The target, a eukaryotic aminotransferase class V domain-containing protein, or possibly one domain of it: TEQVSVKIKGVARFYRSRKKHLITTQTEHKCVLDSCRSLEAEGFQVTYLPVKKSGIIDLKELEAAIRPDTSLVSVMTVNNEIGVKQPIAEIGRICSSRKVYFHTDAAQAVGKIPLDVNDMKIDLMSISGHKIYGPKGTRPS

The starting binder, a nanobody: QVQLVESGGALVQPGGSLRLSCAASGFTSSINYARWYRQAPGKEREWVAGMFFKTGHISYEDSVKGRFTISRDDARNTVYLQMNSLKPEDTAVYYCNVEVRRNYWGQGTQVTVSS

The predicted pose of the binder on its target:
Amino acid sequence: TEQVSVKIKGVARFYRSRKKHLITTQTEHKCVLDSCRSLEAEGFQVTYLPVKKSGIIDLKELEAAIRPDTSLVSVMTVNNEIGVKQPIAEIGRICSSRKVYFHTDAAQAVGKIPLDVNDMKIDLMSISGHKIYGPKGTRPS
Amino acid sequence: QVQLVESGGALVQPGGSLRLSCAASGFTSSINYARWYRQAPGKEREWVAGMFFKTGHISYEDSVKGRFTISRDDARNTVYLQMNSLKPEDTAVYYCNVEVRRNYWGQGTQVTVSS
């Protein structure tokens, strides 16, 4: 069961009377993109930030794209299909300073990079159960 | 077939002005966001300006704020970047980017600011 839809839509709908803008990236997984598409059908506007050749977003563009009506920024931590780790701590600082909620899809980050929601100023985190399995999913004990 | 063609790049003296054009074809009325980027020799591409089509909200990178203006002409399917008070550090290839459901890029137009 995907928790991404609940978290993204929950924040967006809570603020819908005053804030109808969200920001994500062009390289998110289907669950994030589908949630954003659903919100667009409800009248929200979503910005899909492009990535550089490195796969990393432009942080100056992120900060400039945040508007008074922006309620949520959603950027995945790691995308294995393109070999990319986003600068989550910097993104968290931007979102915190602009008082915008920061969600991260951490499904592909578990076991690969350290994550500290307080240090990185992450407001919401999504983790997939199948990404938390031990090596090969075996049970030796 | 979606195409973006930039034009208007030229050699200009410091303090001068240029208007860049980004002509879009093959697009529908579903353009969400238009952007300009630039890349100087030996440097990374950097974001310059963006415009949201539905709301008209416009944003600029700090170093160009007050000097550059992004605008559009819906009848011609064209996005513009008016560049005033040009400085040598504005020298770069300028790229147009348009977001519909994915991002589309033009080929770039060269702007050179030199005395």
């Amino acid at each position: 069961t995907e928790q991404v839809s609940v978290k993204i839509k929950g924040v967006a709908r809570f603020y819908r009377s005053r804030k109808k803008h969200l920001i994500t990236t062009q390289t998110e997984h289907k669950c994030v993109l589908d949630s954003c598409r659903s919100l667009e059908a409800e009248g929200f506007q979503v910005t899909y930030l492009p990535v550089k050749k490195s796969g990393i977003i432009d942080l100056k563009e992120l900060e400039a794209a945040i508007r008074p009506d922006t309620s949520l920024v959603s950027v995945m931590t790691v995308n294995n299909e393109i070999g990319v780790k986003q600068p989550i701590a910097e993104i968290g600082r931007i979102c915190s300073s602009r008082k915008v909620y920061f969600h991260t899809d951490a499904a592909q980050a578990v076991g690969k990079i350290p994550l500290d929601v307080n240090d990185m100023k992450i407001d919401l985190m999504s983790i997939s159960g199948h990404k938390i399995y031990g090596p090969k999913g075996t049970r030796p004990s | 077939q979606v195409q973006l063609v930039e034009s208007g790049g030229a050699l200009v003296q410091p303090g001068g002005s240029l208007r860049l054009s980004c002509a879009a074809s093959g697009f529908t009325s579903s353009i969400n966001y238009a952007r300009w980027y630039r890349q100087a020799p030996g440097k990374e591409r950097e974001w310059v300006a963006g415009m949201f089509f539905k709301t008209g909200h416009i944003s600029y990178e700090d170093s160009v704020k007050g000097r550059f203006t992004i605008s559009r002409d819906d009848a011609r399917n064209t996005v513009y970047l008016q560049m005033n008070s040009l400085k040598p550090e504005d020298t770069a290839v300028y790229y147009c980017n348009v977001e519909v459901r994915r991002n589309y890029w033009g080929q770039g137009t060269q702007v050179t600011v030199s005395s």

The site centred on a target strand, Q45 to L49, the loop after it, and a helix bearing K60, E61, A64 and A65. The nanobody's Y33, R35 and E99 lay along the strand, F52 reached target Q45 and R67, and framework residues met the loop and helix. Both chains are numbered sequentially, without an antibody scheme.

All structures and effects here were computed, and none was confirmed by experiment. Mutations are always in the binder, and each mutant was compared with its parent, the best design up to that point.

## Mutant 1

The mutations evaluated were N32T, H57T and E99Q, and the result was predicted to bind more tightly than the starting design. In CDR3, Q99 kept the glutamate's packing and backbone hydrogen bond with target Y48 and added a bond to the backbone of V46. An amide can donate as well as accept hydrogen bonds, which may suit an exposed strand edge.

T32 still only brushed target Q45, and T57 gave up the histidine's contact with R67. Elsewhere, binder F52 gained target A65 and binder R101 paired with target E40. No mutation could be credited alone, and all three were carried forward.

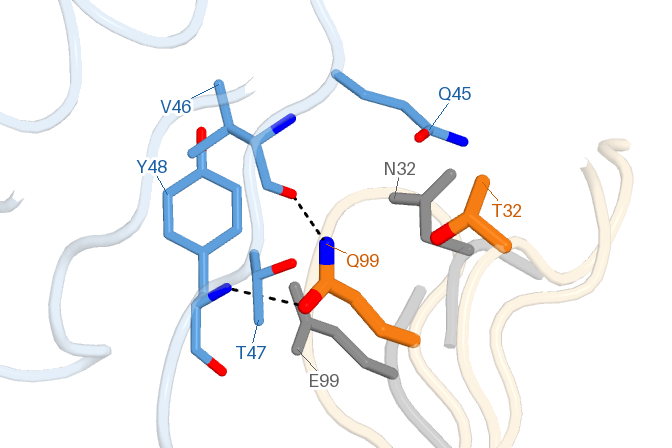
E99Q and N32T beside target Q45 to Y48, with old side chains in gray, new ones in orange and target residues in blue. These views use one predicted model apiece and draw its polar contacts as dashes; a bond that most other predictions lack is treated as absent in the text.

## Mutant 2

With V100I and R101K in CDR3, predicted affinity was higher. Position 100 had no steady target contact before or after, while K101 lost the arginine's salt bridge to target E40 and merely grazed Y48. These contacts did not explain the gain. This mutant became the parent.

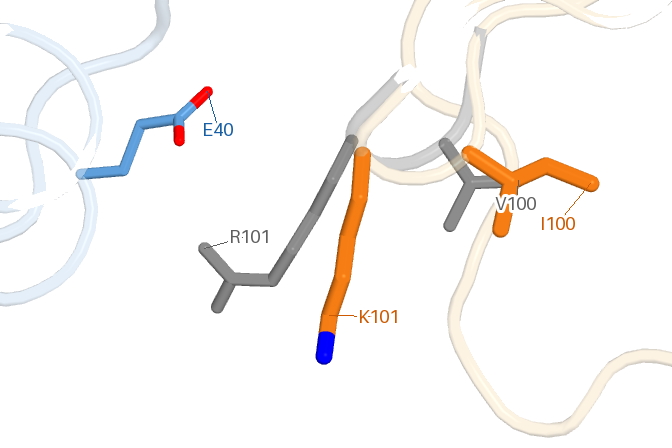
R101K and V100I, shown with target E40.

## Mutant 3

T32Q, R35V and Q99T greatly weakened predicted binding, and no reliable pose emerged. In the parent, CDR1's R35 had bonded to the backbone of target Y48, rested on P50 and formed a salt bridge with E61. Valine has neither the reach nor the charge for that, and threonine may have been too short to replace Q99 along the strand. T32 had contributed little contact. The parent was kept.

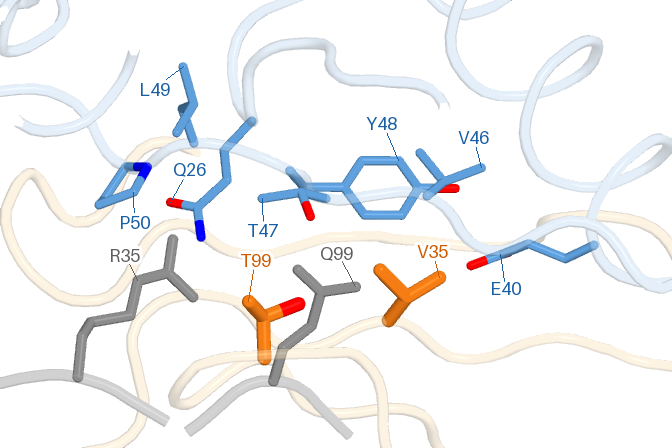
Q99T and R35V near target V46 to P50.

## Mutant 4

The next mutant paired Y33F with R35F in CDR1, and was predicted to bind far more loosely, with no dependable placement. F33 retained the ring that had lain against target T47, losing only a hydroxyl. F35 could supply neither arginine's hydrogen bond nor its charge, making it the likelier cause. Neither was adopted.

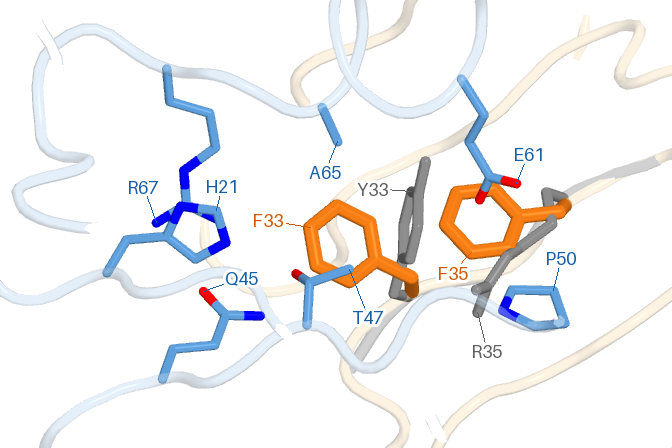
R35F and Y33F laid onto the parent's pose, near target T47, P50 and E61.

## Mutant 5

Once Y33D and N103A were introduced, computed affinity fell sharply and the pose became uncertain. Aspartate replaced the ring on target T47 with a small charged group. Alanine removed the CDR3 amide that had hydrogen-bonded to target Q26 and the Y48 backbone. Either loss could have mattered, and the parent stayed.

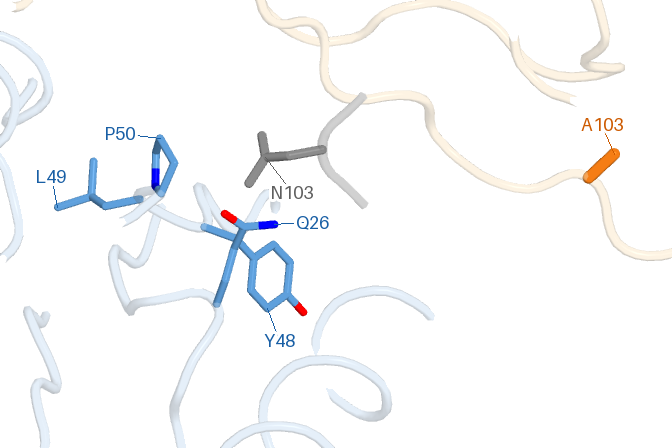
N103A laid onto the parent's pose, beside target Q26 and Y48 to P50.

## Mutant 6

R35Y with T55I severely weakened modelled binding and left no credible complex. Tyrosine can donate a hydrogen bond, but it cannot form a salt bridge with target E61. Since T55 in CDR2 had only skimmed target R67, the loss of arginine seemed the stronger explanation. Both mutations were dropped.

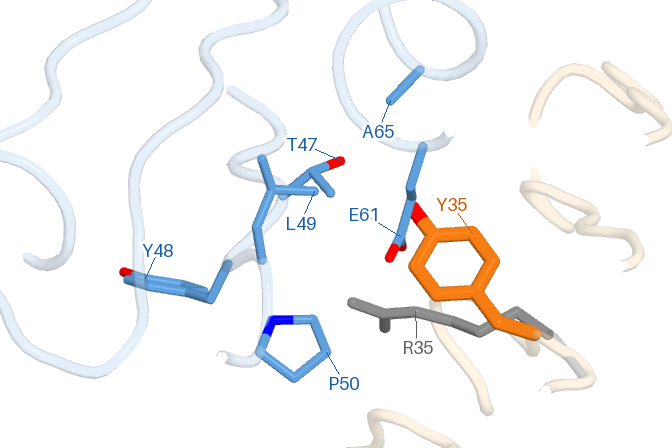
R35Y laid onto the parent's pose, with target Y48, P50 and E61.

## Mutant 7

Combining Y33I, F52Y and N97H gave a binder predicted to be much looser than the parent. I33 still sat against target T47, and H97 turned a glancing contact with P50 into packing. In CDR2, Y52 kept R67 and hydrogen-bonded to T47 and the A65 backbone, but lost phenylalanine's packing on H21 and A65. Binder N103 also lost its bond to the target Y48 backbone.

The new polar contacts may not have repaid those losses, since burying a hydroxyl means stripping it of water. The mutant was set aside.

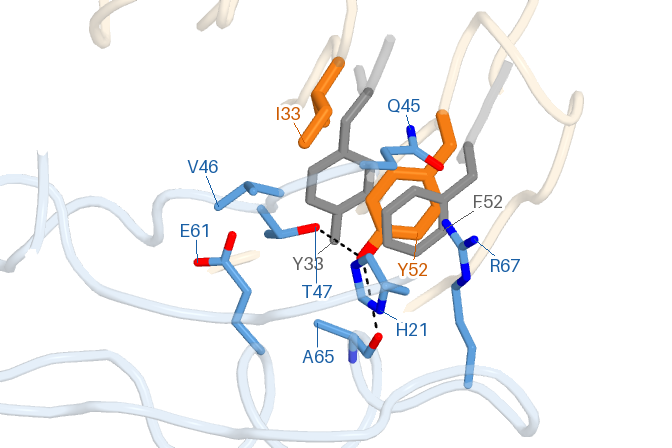
F52Y and Y33I among target H21, T47, A65 and R67.

## Mutant 8

With S59D, N97A and K101R in place, predicted affinity was essentially unchanged, although the nanobody bound in a different pose. S59 had lightly touched target A64, whereas D59 formed a salt bridge with target R37. A97 and R101 lost the faint contacts with target P50 and Y48, respectively. Because the binder had moved, this said little about their fit in the parent's pose, and the parent was retained.

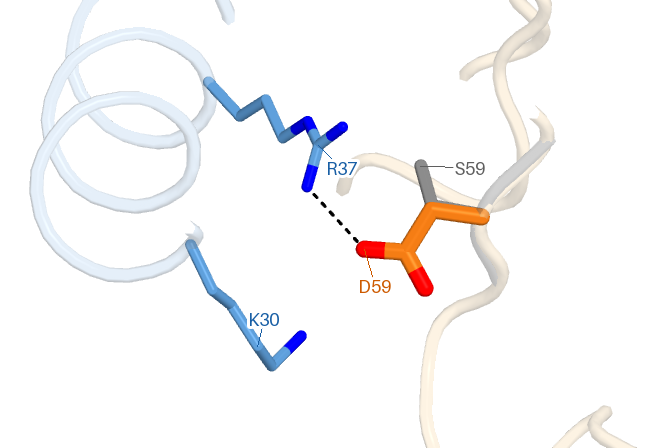
S59D with target K30 and R37, the parent laid onto the mutant's pose.

## Mutant 9

T55S, S59V and N103Y markedly weakened predicted binding. S55 lost a marginal contact with target R67, while V59 settled against A64. Y103 kept a hydrogen bond to target Q26 and packed against Q26 and Y48, but lacked asparagine's bond to the Y48 backbone.

Binder R45 also lost its bond to the target V51 backbone, and Q99 its packing on Y48. The bulky ring may have disturbed this backbone recognition. None of the mutations was kept.

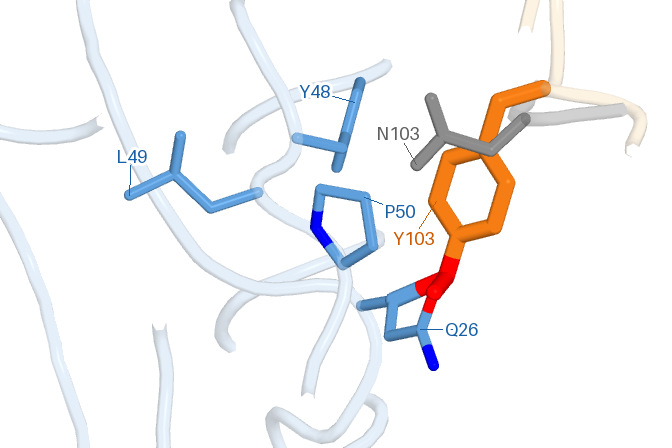
N103Y beside target Q26 and Y48 to P50.

## Mutant 10

F52N and T55W were tested together in CDR2, and the product was predicted to bind far less tightly, without a trustworthy pose. The small, polar N52 could hardly cover the surface that phenylalanine had occupied across target H21, A65 and R67. W55 added bulk beside R67, where threonine had scarcely reached. The parent remained.

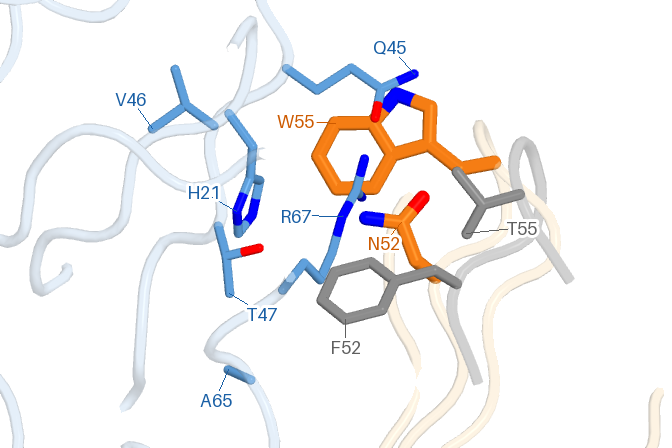
F52N and T55W near target H21, A65 and R67.

## Mutant 11

After T28I, T32N and N103D, expected affinity was much lower and the binder could not be placed reliably. In CDR1, T28 had made no steady contact, and T32N restored the starting residue near target Q45. D103 kept asparagine's shape but exchanged a hydrogen-bond donor for a negative charge, plausibly a poor match for target Q26 and the Y48 backbone. The mutant was discarded.

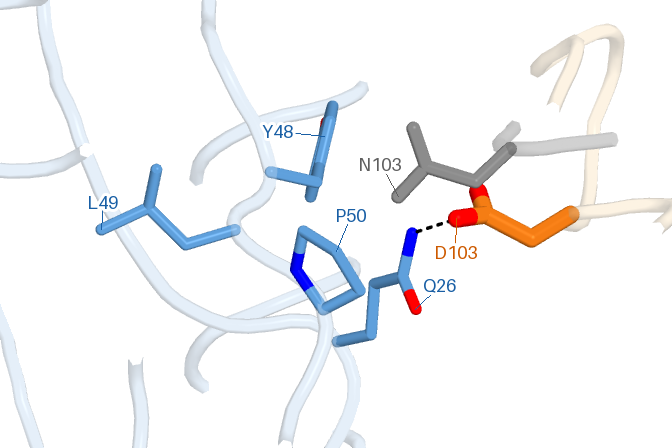
N103D with target Q26 and Y48 to P50.

## Mutant 12

T32W, F52H and S59D strongly impaired computed binding, leaving the pose unresolved. H52 offered a smaller, more polar ring to target H21, A65 and R67, and W32 may have crowded Q45. D59, replacing the serine near target A64, had appeared in mutant 8 without a net penalty, which cast more suspicion on the other two. The parent was unchanged.

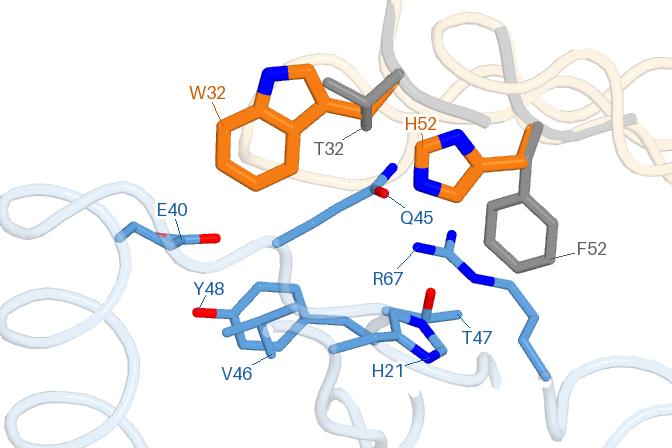
F52H and T32W laid onto the parent's pose, near target H21, Q45 and R67.

## Mutant 13

The mutant carrying F52L and N97G was predicted to be a much weaker binder and had no convincing pose. Leucine is hydrophobic but lacks a flat aromatic face, which may matter against target H21 and R67. G97 removed a slight contact with target P50 and may have loosened the base of CDR3. Neither was carried forward.

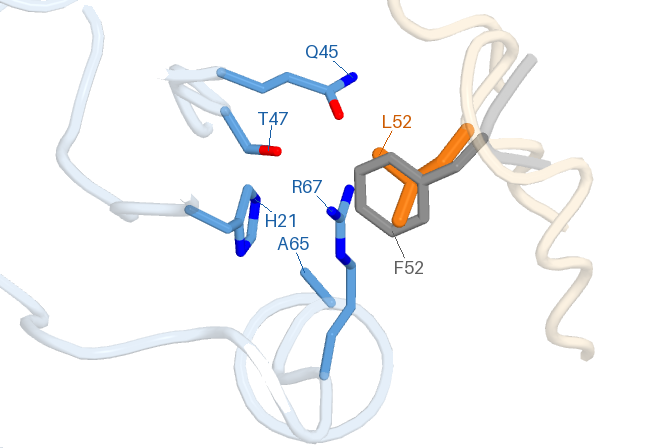
F52L amid target H21, A65 and R67.

## Mutant 14

With S59P and N97K, modelled affinity dropped steeply and no pose was well supported. The original residues had only grazed target A64 and P50, so lost contacts explained little. Proline may have distorted the binder's strand after CDR2, and lysine may have put an unwelcome charge near binder R35. The parent stood.

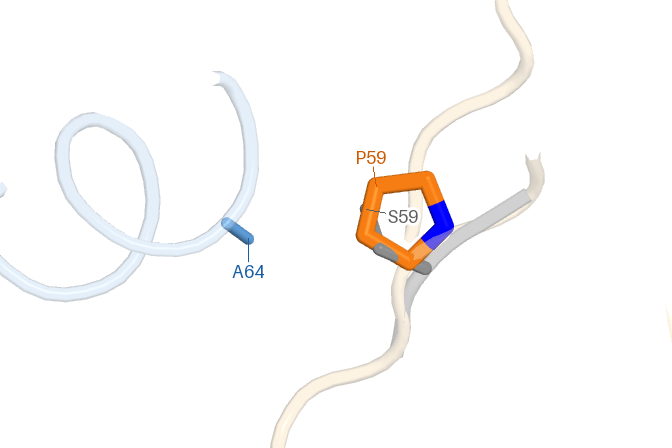
S59P laid onto the parent's pose, next to target A64.

## Mutant 15

R35H and N97D greatly weakened predicted binding, again without a reliable complex. Histidine is shorter than arginine and mostly neutral, so it probably could not link the target's Y48 backbone to its E61. D97 placed a negative charge near target P50 just as position 35 lost its positive one. Both were rejected.

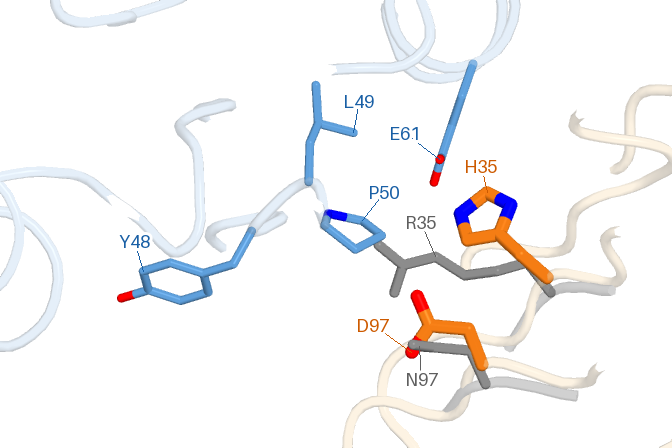
R35H and N97D laid onto the parent's pose, with target Y48 to P50 and E61.

## The design and its target

Mutant 2 was the best overall, carrying N32T, H57T, E99Q, V100I and R101K. It was predicted to bind far better than the starting design, with moderate confidence in the modelled interface.

Its sequence: QVQLVESGGALVQPGGSLRLSCAASGFTSSITYARWYRQAPGKEREWVAGMFFKTGTISYEDSVKGRFTISRDDARNTVYLQMNSLKPEDTAVYYCNVQIKRNYWGQGTQVTVSS

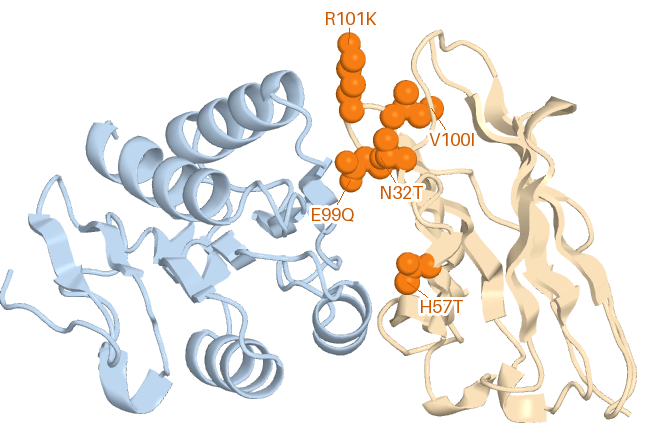
The final complex, with the target in pale blue, the binder in pale orange and side chains that differ from the start as orange spheres.

The predictions favored a binder that hydrogen-bonded to the target's strand backbone and packed on either side of it. That meant a long, positive R35 spanning target Y48, P50 and E61, a neutral amide at Q99 for V46 and Y48, and a compact amide at N103 for Q26 and Y48. Aromatic packing came from binder F52 on target H21, A65 and R67, and from Y33 on T47. Mutations always came in groups, so each preference remains an inference.

The framework, never mutated, carried the rest. Binder Y37 and W105 covered target P50, R45 bonded to the V51 backbone, and E44 met K52 and S54. Binder W47 lay across target D58, K60, E61 and A64, and the binder's own E61 paired with target K60.

The predictions argued against replacing R35, F52, Y33 or N103, since every mutant that did so fared far worse, and against trading backbone hydrogen bonds for extra bulk. The substitutions they favored were mostly conservative ones that left this core in place.